Designing a minibinder against a bacterial VapC toxin

The target is a bacterial VapC family toxin of a type II toxin-antitoxin system.

Target sequence: MILYVESSAVLAWLLGEPTQRDVLATLTRAKRLVCSRLTLVEVDRTLHVAVAIGRIDATEAKTARELLARVRQQWAVLELTEQVCRRSGQRFPQEPVRTLDALHLASMLELQSLEPKIQPLTLDQRVRENALLLGFQPLP

Starting binder sequence: QNSDSKLEMVLYALYRNFKRRMKRSKDPSSEEDPDELVEELMELAEEMADSFDPEDTEIIYEAVEALISWAKEYRKKQ

The two are predicted to dock like this:
């Protein structure tokens, strides 16, 4: 199984959200994980904000960052290519989408051209709805 | 992804689940049930164990036992 891992899933795991169990079960079953450079940026920003608002402390954020850095050495990281950026500016089946959602969906489509049976791992409903209508099978 | 990476993800998840539950149990307005914490940690461990060999499964259950022990000691001091 090859997963495209979207930011919401990584954060559910790292922050121990109620959806963590289903996400973790999927992450551990995957043979290959692929994420976007955007995923890494979003996670880093969210951890920064979580410290700033007192949701977690600086030590917890440091631990989460270090853990992700070790674990993701086994992941492939897709860059935001010119093609991905152009596709993100075009229509998706279920508008409106946020810019970041569009970039994830465009990245899924680019990955699909190389790996036809990829499955998105995401908790974001707009991303899930569009992924389904684009012909993906979103997980969990 | 290798088995050490998967094990780290699971152990961290157990710890985060434990911390979240312990933080909620300190809230006087919370209806957190201590037995529910134990049940939830065991369910997470059982669900993950199918993905691991027996040696790593033992490590997962040892971690759960340690967390449960810490929760019991915390309650005795309340």
């Amino acid at each position: 199984m090859i997963l495209y891992v979207e930011s919401s899933a990584v954060l559910a795991w790292l922050l121990g959200e109620p959806t963590q169990r289903d996400v973790l079960a999927t992450l551990t079953r995957a043979k290959r994980l692929v994420c976007s450079r955007l995923t890494l940026v979003e996670v880093d920003r969210t951890l920064h904000v979580a410290v700033a608002i007192g949701r977690i402390d600086a030590t917890e954020a440091k631990t989460a960052r270090e853990l992700l850095a070790r674990v993701r050495q086994q992941w492939a990281v897709l860059e935001l290519t010119e093609q991905v950026c152009r596709r993100s500016g075009q229509r998706f089946p279920q508008e409106p989408v946020r810019t970041l959602d569009a970039l994830h969906l465009a990245s899924m489509l680019e990955l699909q051209s190389l790996e036809p049976k990829i499955q998105p791992l995401t908790l974001d409903q707009r991303v899930r709805e569009n992924a389904l209508l684009l012909g993906f099978q979103p997980l969990p | 992804q290798n088995s050490d990476s998967k094990l780290e993800m699971v152990l961290y998840a157990l710890y985060r689940n434990f911390k979240r539950r312990m933080k909620r149990s300190k809230d006087p307005s919370s209806e957190e049930d201590p037995d529910e914490l134990v049940e939830e940690l065991m369910e997470l461990a059982e669900e993950m164990a199918d993905s691991f060999d027996p040696e790593d499964t033992e490590i997962i259950y040892e971690a759960v036992e340690a967390l449960i022990s810490w929760a019991k000691e915390y309650r005795k001091k309340q």

Every structure here, and every gain, loss or neutral effect, is computed rather than measured.

Problem. Binder Met9 touches target Trp13 and Val71, and binder Met48 touches target Leu24 and Ala25. Does glutamate in place of Met9, with tyrosine in place of Met48, improve or spoil binding?

Solution. It is predicted to spoil it badly, and no reliable complex emerges. Burying a charge among nonpolar residues may be costly, though either edit could be responsible.

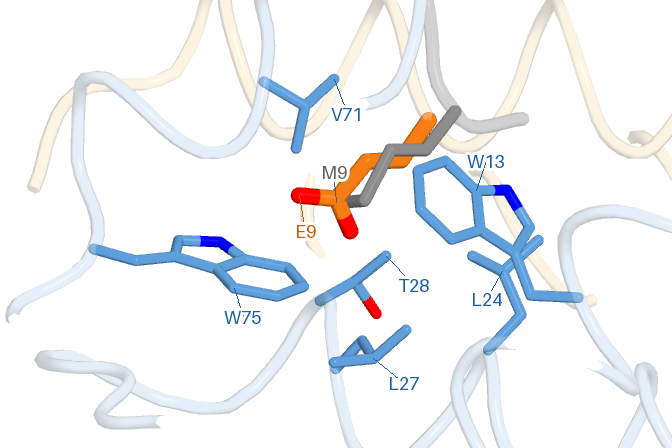
Glutamate in place of Met9 near target Trp13 and Val71, with the old side chain gray, the new one orange and target residues blue. In every panel, a dashed line is a polar contact in that particular model; the text follows the consensus of the predictions, so the two can differ.

Problem. Binder Gln1 hydrogen-bonds to the target backbone at Leu27 and Lys31. With serine in place of Gln1 and threonine in place of Met9, is binding tighter or looser?

Solution. Much looser, by prediction, with no dependable placement. Threonine may be too short to fill methionine's space.

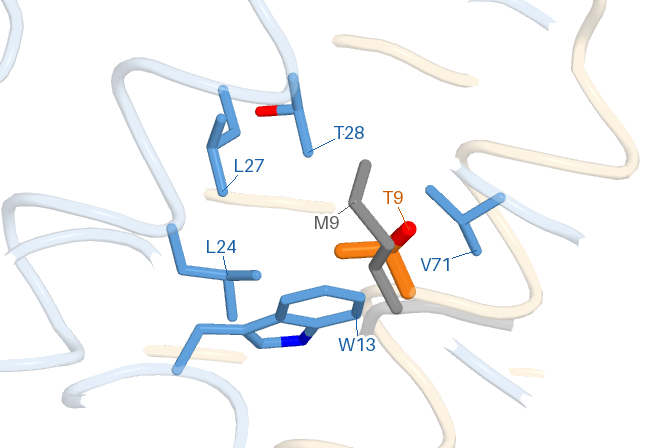
Threonine in place of Met9, near target Trp13, Leu27 and Val71.

Problem. Binder Lys6 holds target Thr28, Ala13 grazes target Trp13, Gln20 and Leu24, and Glu43 pairs with target Arg21. True or false: histidine in place of Lys6, with tyrosines in place of Ala13 and Glu43, changes binding very little.

Solution. False; predicted binding deteriorates. The complex is uncertain, but tyrosine may crowd alanine's small space.

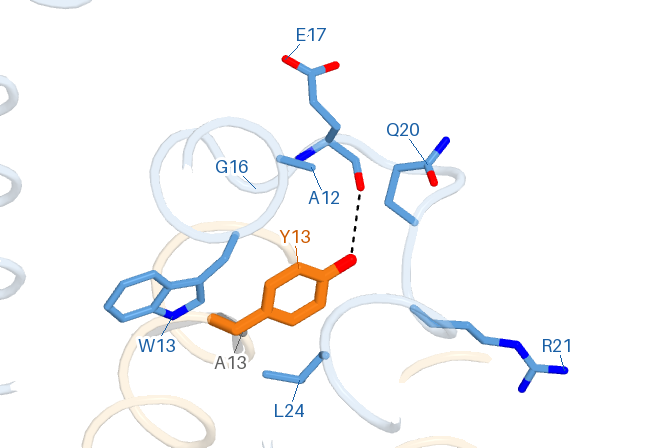
Tyrosine in place of Ala13, near target Trp13, Gln20 and Leu24.

Problem. Binder Arg16 forms a salt bridge with target Glu60, and Ser51 brushes target Thr28. Do leucines in place of both improve or spoil binding?

Solution. They improve predicted binding, and this design becomes the parent sequence, the basis for further edits and comparisons. Leu16 meets target Leu15, and Leu51 covers target Ala25 and Thr28. Added nonpolar contact plausibly outweighs the lost salt bridges to target Glu60.

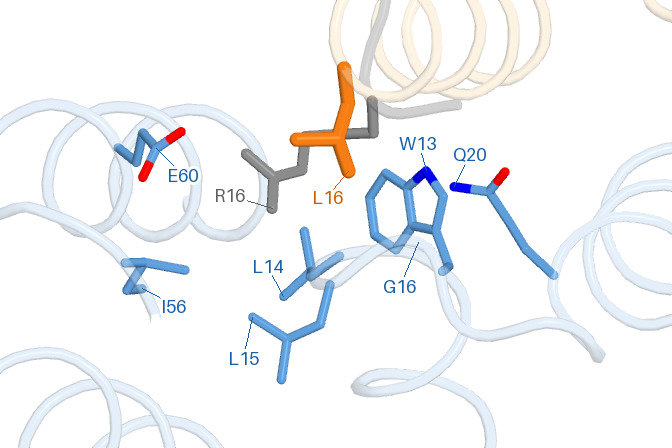
Leucine in place of Arg16, near target Leu15 and Glu60.

Problem. Binder Lys6 now bonds to the backbone of target Thr28 and Ala30, Met9 lies against target Trp13, and Leu44 against target Arg21. With glutamate in place of Lys6, lysine in place of Met9 and methionine in place of Leu44, is binding tighter or looser?

Solution. Far looser in the model, which cannot settle on an arrangement. Glutamate cannot donate lysine's hydrogen bonds, and charge probably suits position 9 poorly.

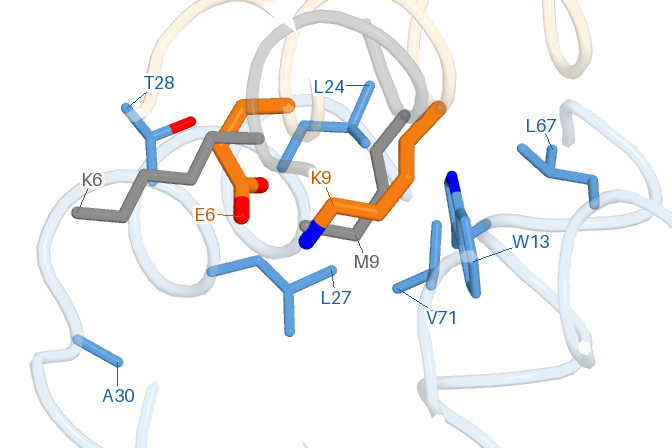
Lysine in place of Met9 and glutamate in place of Lys6, near target Trp13 and Thr28.

Problem. Binder Tyr12 rests against target Trp13, Leu14 and Leu67, hydrogen-bonding to that Leu14's backbone. True or false: valine in place of Tyr12 changes binding very little.

Solution. False; computed binding deteriorates. Val12 keeps target Trp13 and Leu67 but loses Leu14, suggesting that tyrosine's reach and hydrogen bond matter.

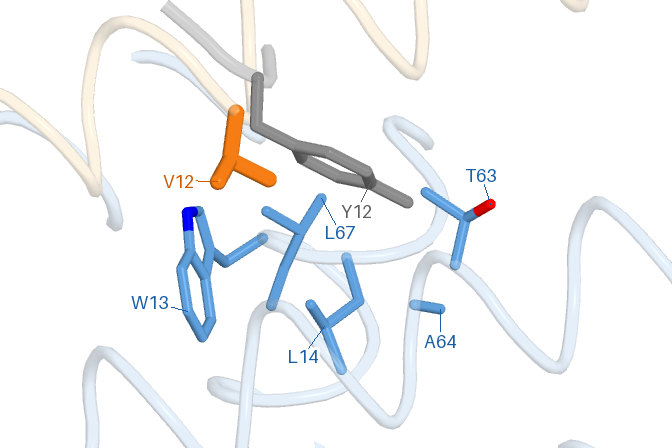
Valine in place of Tyr12, near target Trp13, Leu14 and Leu67.

Problem. Binder Tyr12, Leu16 and Met48 touch target Leu14, Leu15 and Leu24, respectively. Does methionine in place of Tyr12, with valines in place of Leu16 and Met48, improve or spoil binding?

Solution. It is expected to spoil it severely. No trustworthy complex results, but these smaller side chains may leave gaps.

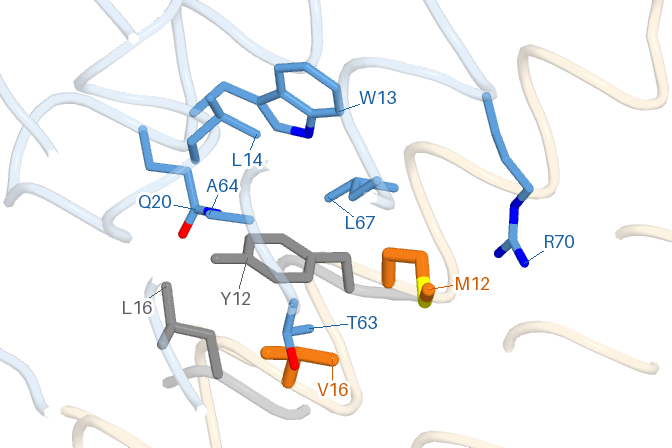
Methionine in place of Tyr12 and valine in place of Leu16, near target Trp13 and Leu14.

Problem. Binder Gln1 now only skims the target around Lys31 and Gln74, while Met48 touches target Leu24. With asparagine in place of Gln1 and glutamine in place of Met48, is binding tighter or looser?

Solution. Tighter, by prediction, making this the parent sequence. Asn1 makes little contact, while Gln48 keeps target Leu24 and hydrogen-bonds to target Thr28. That bond may help, as may a new one from binder Ser5 to the backbone of target Val71.

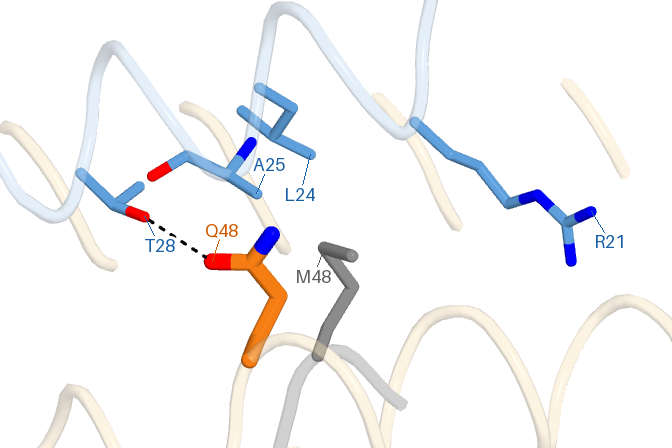
Glutamine in place of Met48, near target Leu24 and Thr28.

Problem. Binder Asn1 grazes target Gln74. True or false: threonine in place of Asn1 changes binding very little.

Solution. True, as modelled, so the parent sequence stays. Threonine makes the same marginal contact, which probably contributes little.

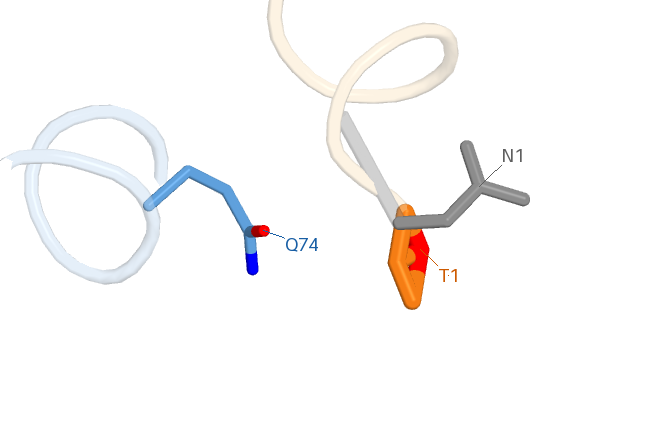
Threonine in place of Asn1, near target Gln74.

Problem. Binder Lys6 bonds to the backbone of target Thr28 and Ala30, and Glu43 pairs with target Arg21. Does tyrosine in place of Lys6, with aspartate in place of Glu43, improve or spoil binding?

Solution. It greatly spoils predicted binding. Tyr6 touches target Thr28 and Leu33 but keeps only the bond to target Ala30, and Asp43 loses the salt bridge. A hydroxyl may substitute poorly for lysine's amino group, which can donate to several backbone oxygens.

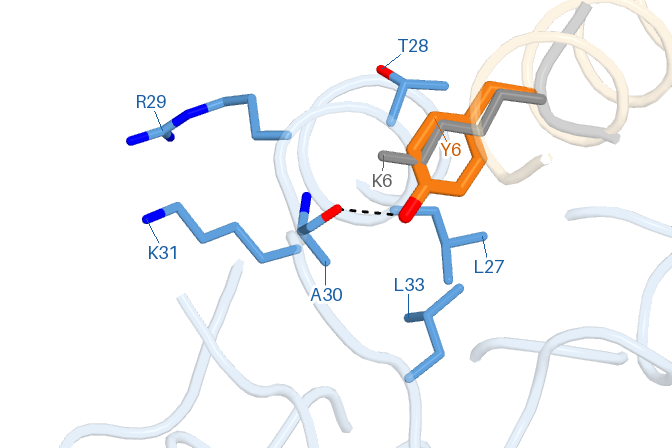
Tyrosine in place of Lys6, near target Thr28, Ala30 and Leu33.

Problem. Binder Leu44 touches target Arg21, Glu47 forms a salt bridge with it, and binder Asp50 has no steady partner. With isoleucine in place of Leu44, valine in place of Glu47 and glycine in place of Asp50, is binding tighter or looser?

Solution. Tighter, as computed, and all three edits join the parent sequence. Val47 meets target Ala25, Ile44 makes only faint contact, and Gly50 none that lasts. Binder Met9 gains target Leu24, so closer nonpolar packing may be the reason.

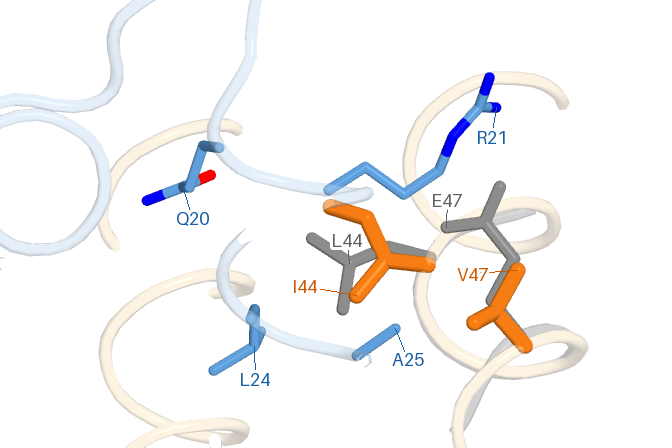
Isoleucine in place of Leu44 and valine in place of Glu47, near target Arg21 and Ala25.

Problem. Binder Glu8 touches target Leu67 and pairs with target Arg70, Met9 nestles among target Trp13, Leu24, Leu27 and Val71, and binder Phe52 covers target Thr28. True or false: threonine in place of Glu8, with leucines in place of Met9 and Phe52, changes binding very little.

Solution. False; predicted binding deteriorates sharply. Thr8 meets target Val71 but loses the salt bridge, Leu9 trades target Leu24 for Thr28, and Leu52 scarcely reaches the target. Any of these losses could contribute.

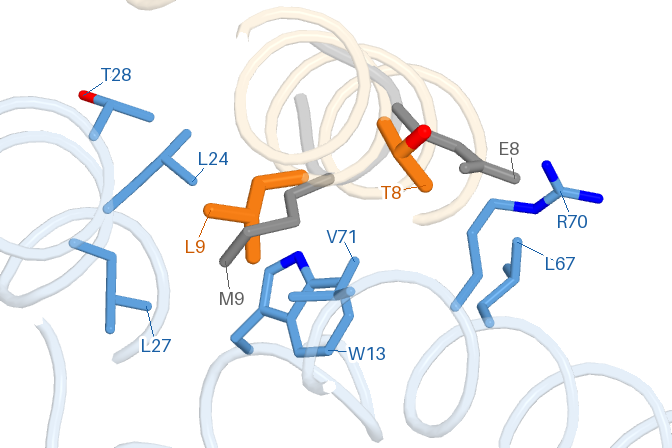
Leucine in place of Met9 and threonine in place of Glu8, near target Trp13, Arg70 and Val71.

Problem. Binder Ala13 brushes target Gln20 and Leu24, and Glu43 pairs with target Arg21. Does leucine in place of Ala13, with arginine in place of Glu43, improve or spoil binding?

Solution. It spoils modelled binding badly. Leu13 presses against target Gln20 and Leu24, Arg43 sits beside the likewise positive target Arg21, and binder Tyr12 loses target Trp13. Crowding and repulsion are both plausible.

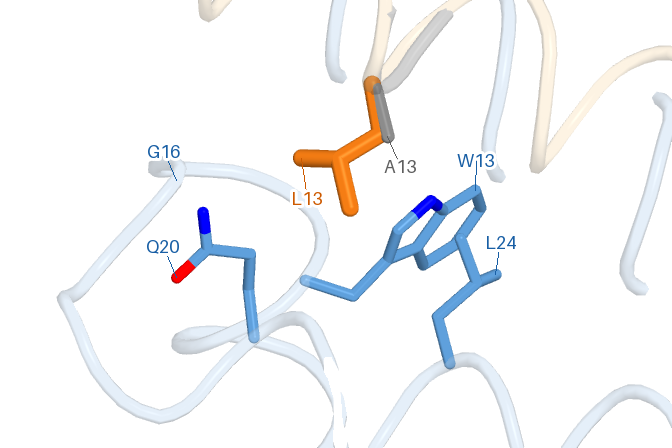
Leucine in place of Ala13, near target Gln20 and Leu24.

Problem. Binder Asn2 skims target Lys31 and Gln74, while binder Lys6 and Tyr12 bond to the target backbone. With leucine in place of Asn2, threonine in place of Lys6 and phenylalanine in place of Tyr12, is binding tighter or looser?

Solution. Much looser, by prediction, with no credible binding arrangement. Threonine is short and phenylalanine lacks a hydroxyl, so those backbone bonds are probably forfeited.

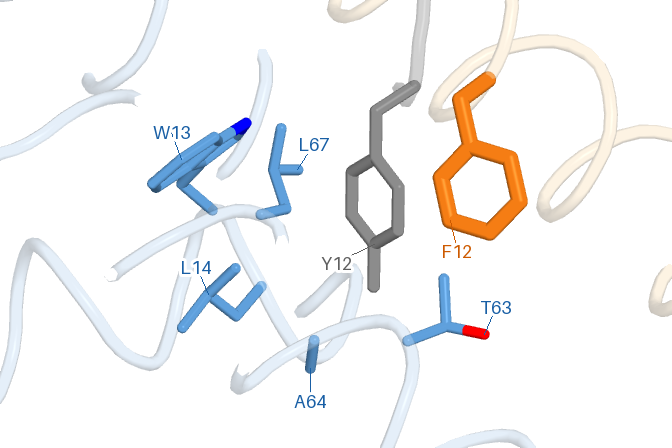
Phenylalanine in place of Tyr12, laid onto the earlier design's pose near target Trp13 and Leu14.

Problem. Pro34, in the binder's second helix, has no lasting target contact. True or false: leucine in place of Pro34 changes binding very little.

Solution. True, by prediction, and the parent sequence stands. Leucine finds no partner either, presumably being too far away.

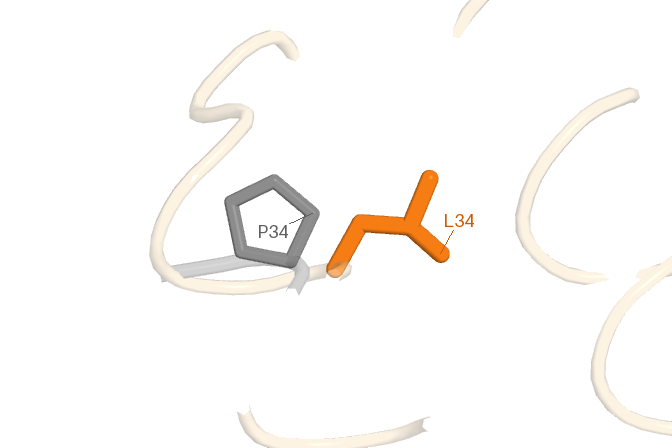
Leucine in place of Pro34, with no target residue close enough to draw.

Problem. Leu51, in a binder loop, now touches target Ala25 and Arg29. Does histidine in place of Leu51 improve or spoil binding?

Solution. It improves predicted binding and enters the parent sequence. His51 keeps both contacts and adds packing and a hydrogen bond with target Thr28. Its polar ring probably suits this partly polar patch.

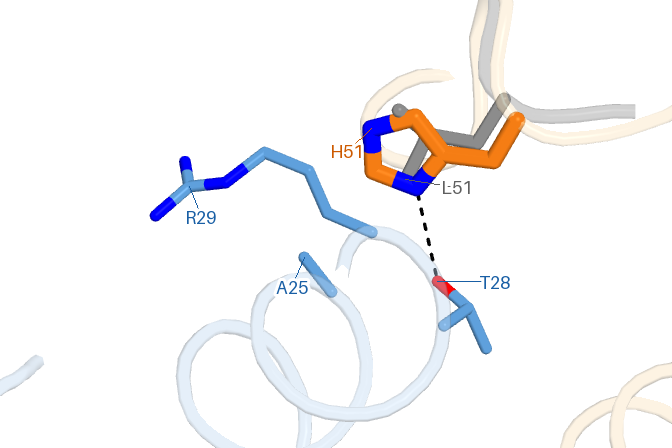
Histidine in place of Leu51, near target Ala25, Thr28 and Arg29.

Problem. Binder Glu43 forms a salt bridge with target Arg21. With only aspartate in place of Glu43, is binding tighter or looser?

Solution. Neither; it is expected to bind about as well, and the parent sequence stays. The shorter Asp43 loses the bridge, which therefore seems dispensable. This points toward Tyr6 as the trouble when those two edits come together.

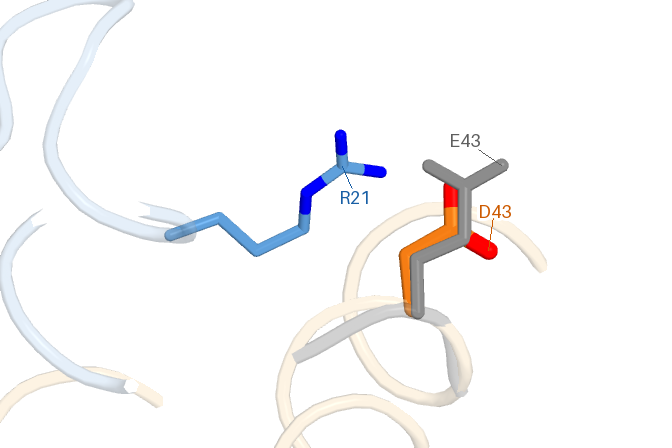
Aspartate in place of Glu43, near target Arg21.

Problem. Binder Asn2 bonds through its backbone to target Gln74, Tyr12 holds target Trp13, Leu14 and Leu67, and Ala13 grazes target Gln20 and Leu24. True or false: leucine in place of Asn2, methionine in place of Tyr12 and asparagine in place of Ala13 change binding very little.

Solution. False; computed binding falls steeply. Leu2 makes only glancing contacts, and Met12 retains just target Leu67. Asn13 adds hydrogen bonds to target Trp13 and Gln20, apparently too little to offset the losses.

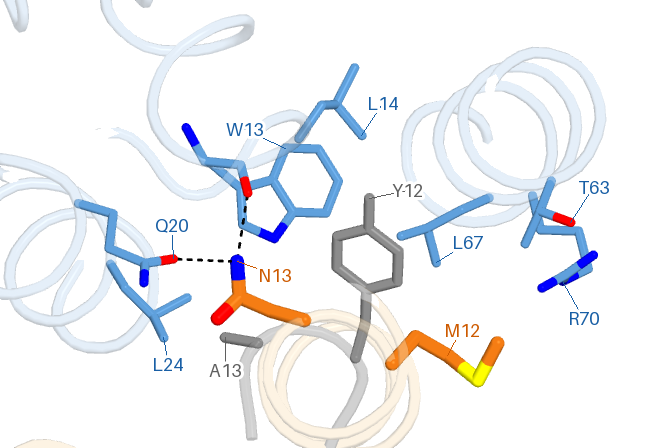
Methionine in place of Tyr12 and asparagine in place of Ala13, near target Trp13, Gln20 and Leu67.

Problem. Binder Asn17 hydrogen-bonds to target Gln20, Arg20 brushes target Leu15 and Gly16, and Glu43 pairs with target Arg21. Do lysine in place of Asn17, glutamine in place of Arg20 and aspartate in place of Glu43 improve or spoil binding?

Solution. They seem to do neither in the model, and are not kept. Binder Lys17 bonds to the backbone of target Gly16 and Glu17, and binder Gln20 to that of target Leu15, while Asp43 loses the salt bridge. The new bonds may merely replace bonds to water.

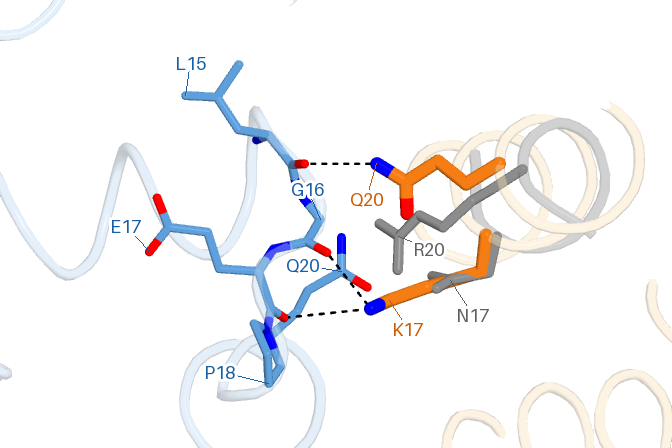
Lysine in place of Asn17 and glutamine in place of Arg20, near target Leu15, Gly16 and Glu17.

The best design overall carries Asn1, Leu16, Ile44, Val47, Gln48, Gly50 and His51. It is predicted to bind far better than the start, with a confidently modelled interface.

Final binder sequence: NNSDSKLEMVLYALYLNFKRRMKRSKDPSSEEDPDELVEELMEIAEVQAGHFDPEDTEIIYEAVEALISWAKEYRKKQ

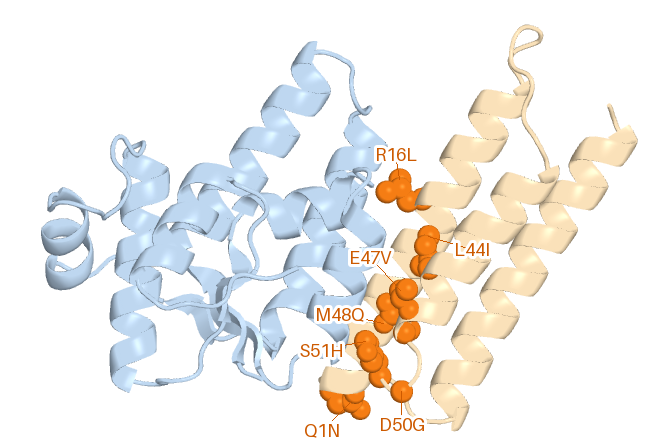
The whole final complex, with the target pale blue, the binder pale orange and side chains that differ from the start as orange spheres.

What does this target want from a binder? On the binder's first helix, the predictions favor lysine at 6 to bond with the backbone of target Thr28 and Ala30, flexible nonpolar methionine at 9 among target Trp13, Leu24, Leu27 and Val71, and tyrosine at 12 to reach the backbone of target Leu14. They also favor a small alanine at 13 and leucine at 16 against target Leu15. Of these positions, only 12 is tested alone.

On the second helix and following loop, they favor covering target Ala25 and Thr28 with nonpolar valine at 47 and side chains that both pack and hydrogen-bond, glutamine at 48 and, most clearly, histidine at 51. Binder positions 1 and 34 tolerate the single edits tried, and the salt bridge from 43 appears optional. The predictions argue against charged or polar residues at 9, larger ones at 13, possibly a positive charge facing target Arg21, and giving up the hydrogen bonds from binder Lys6 and Tyr12 to the target backbone.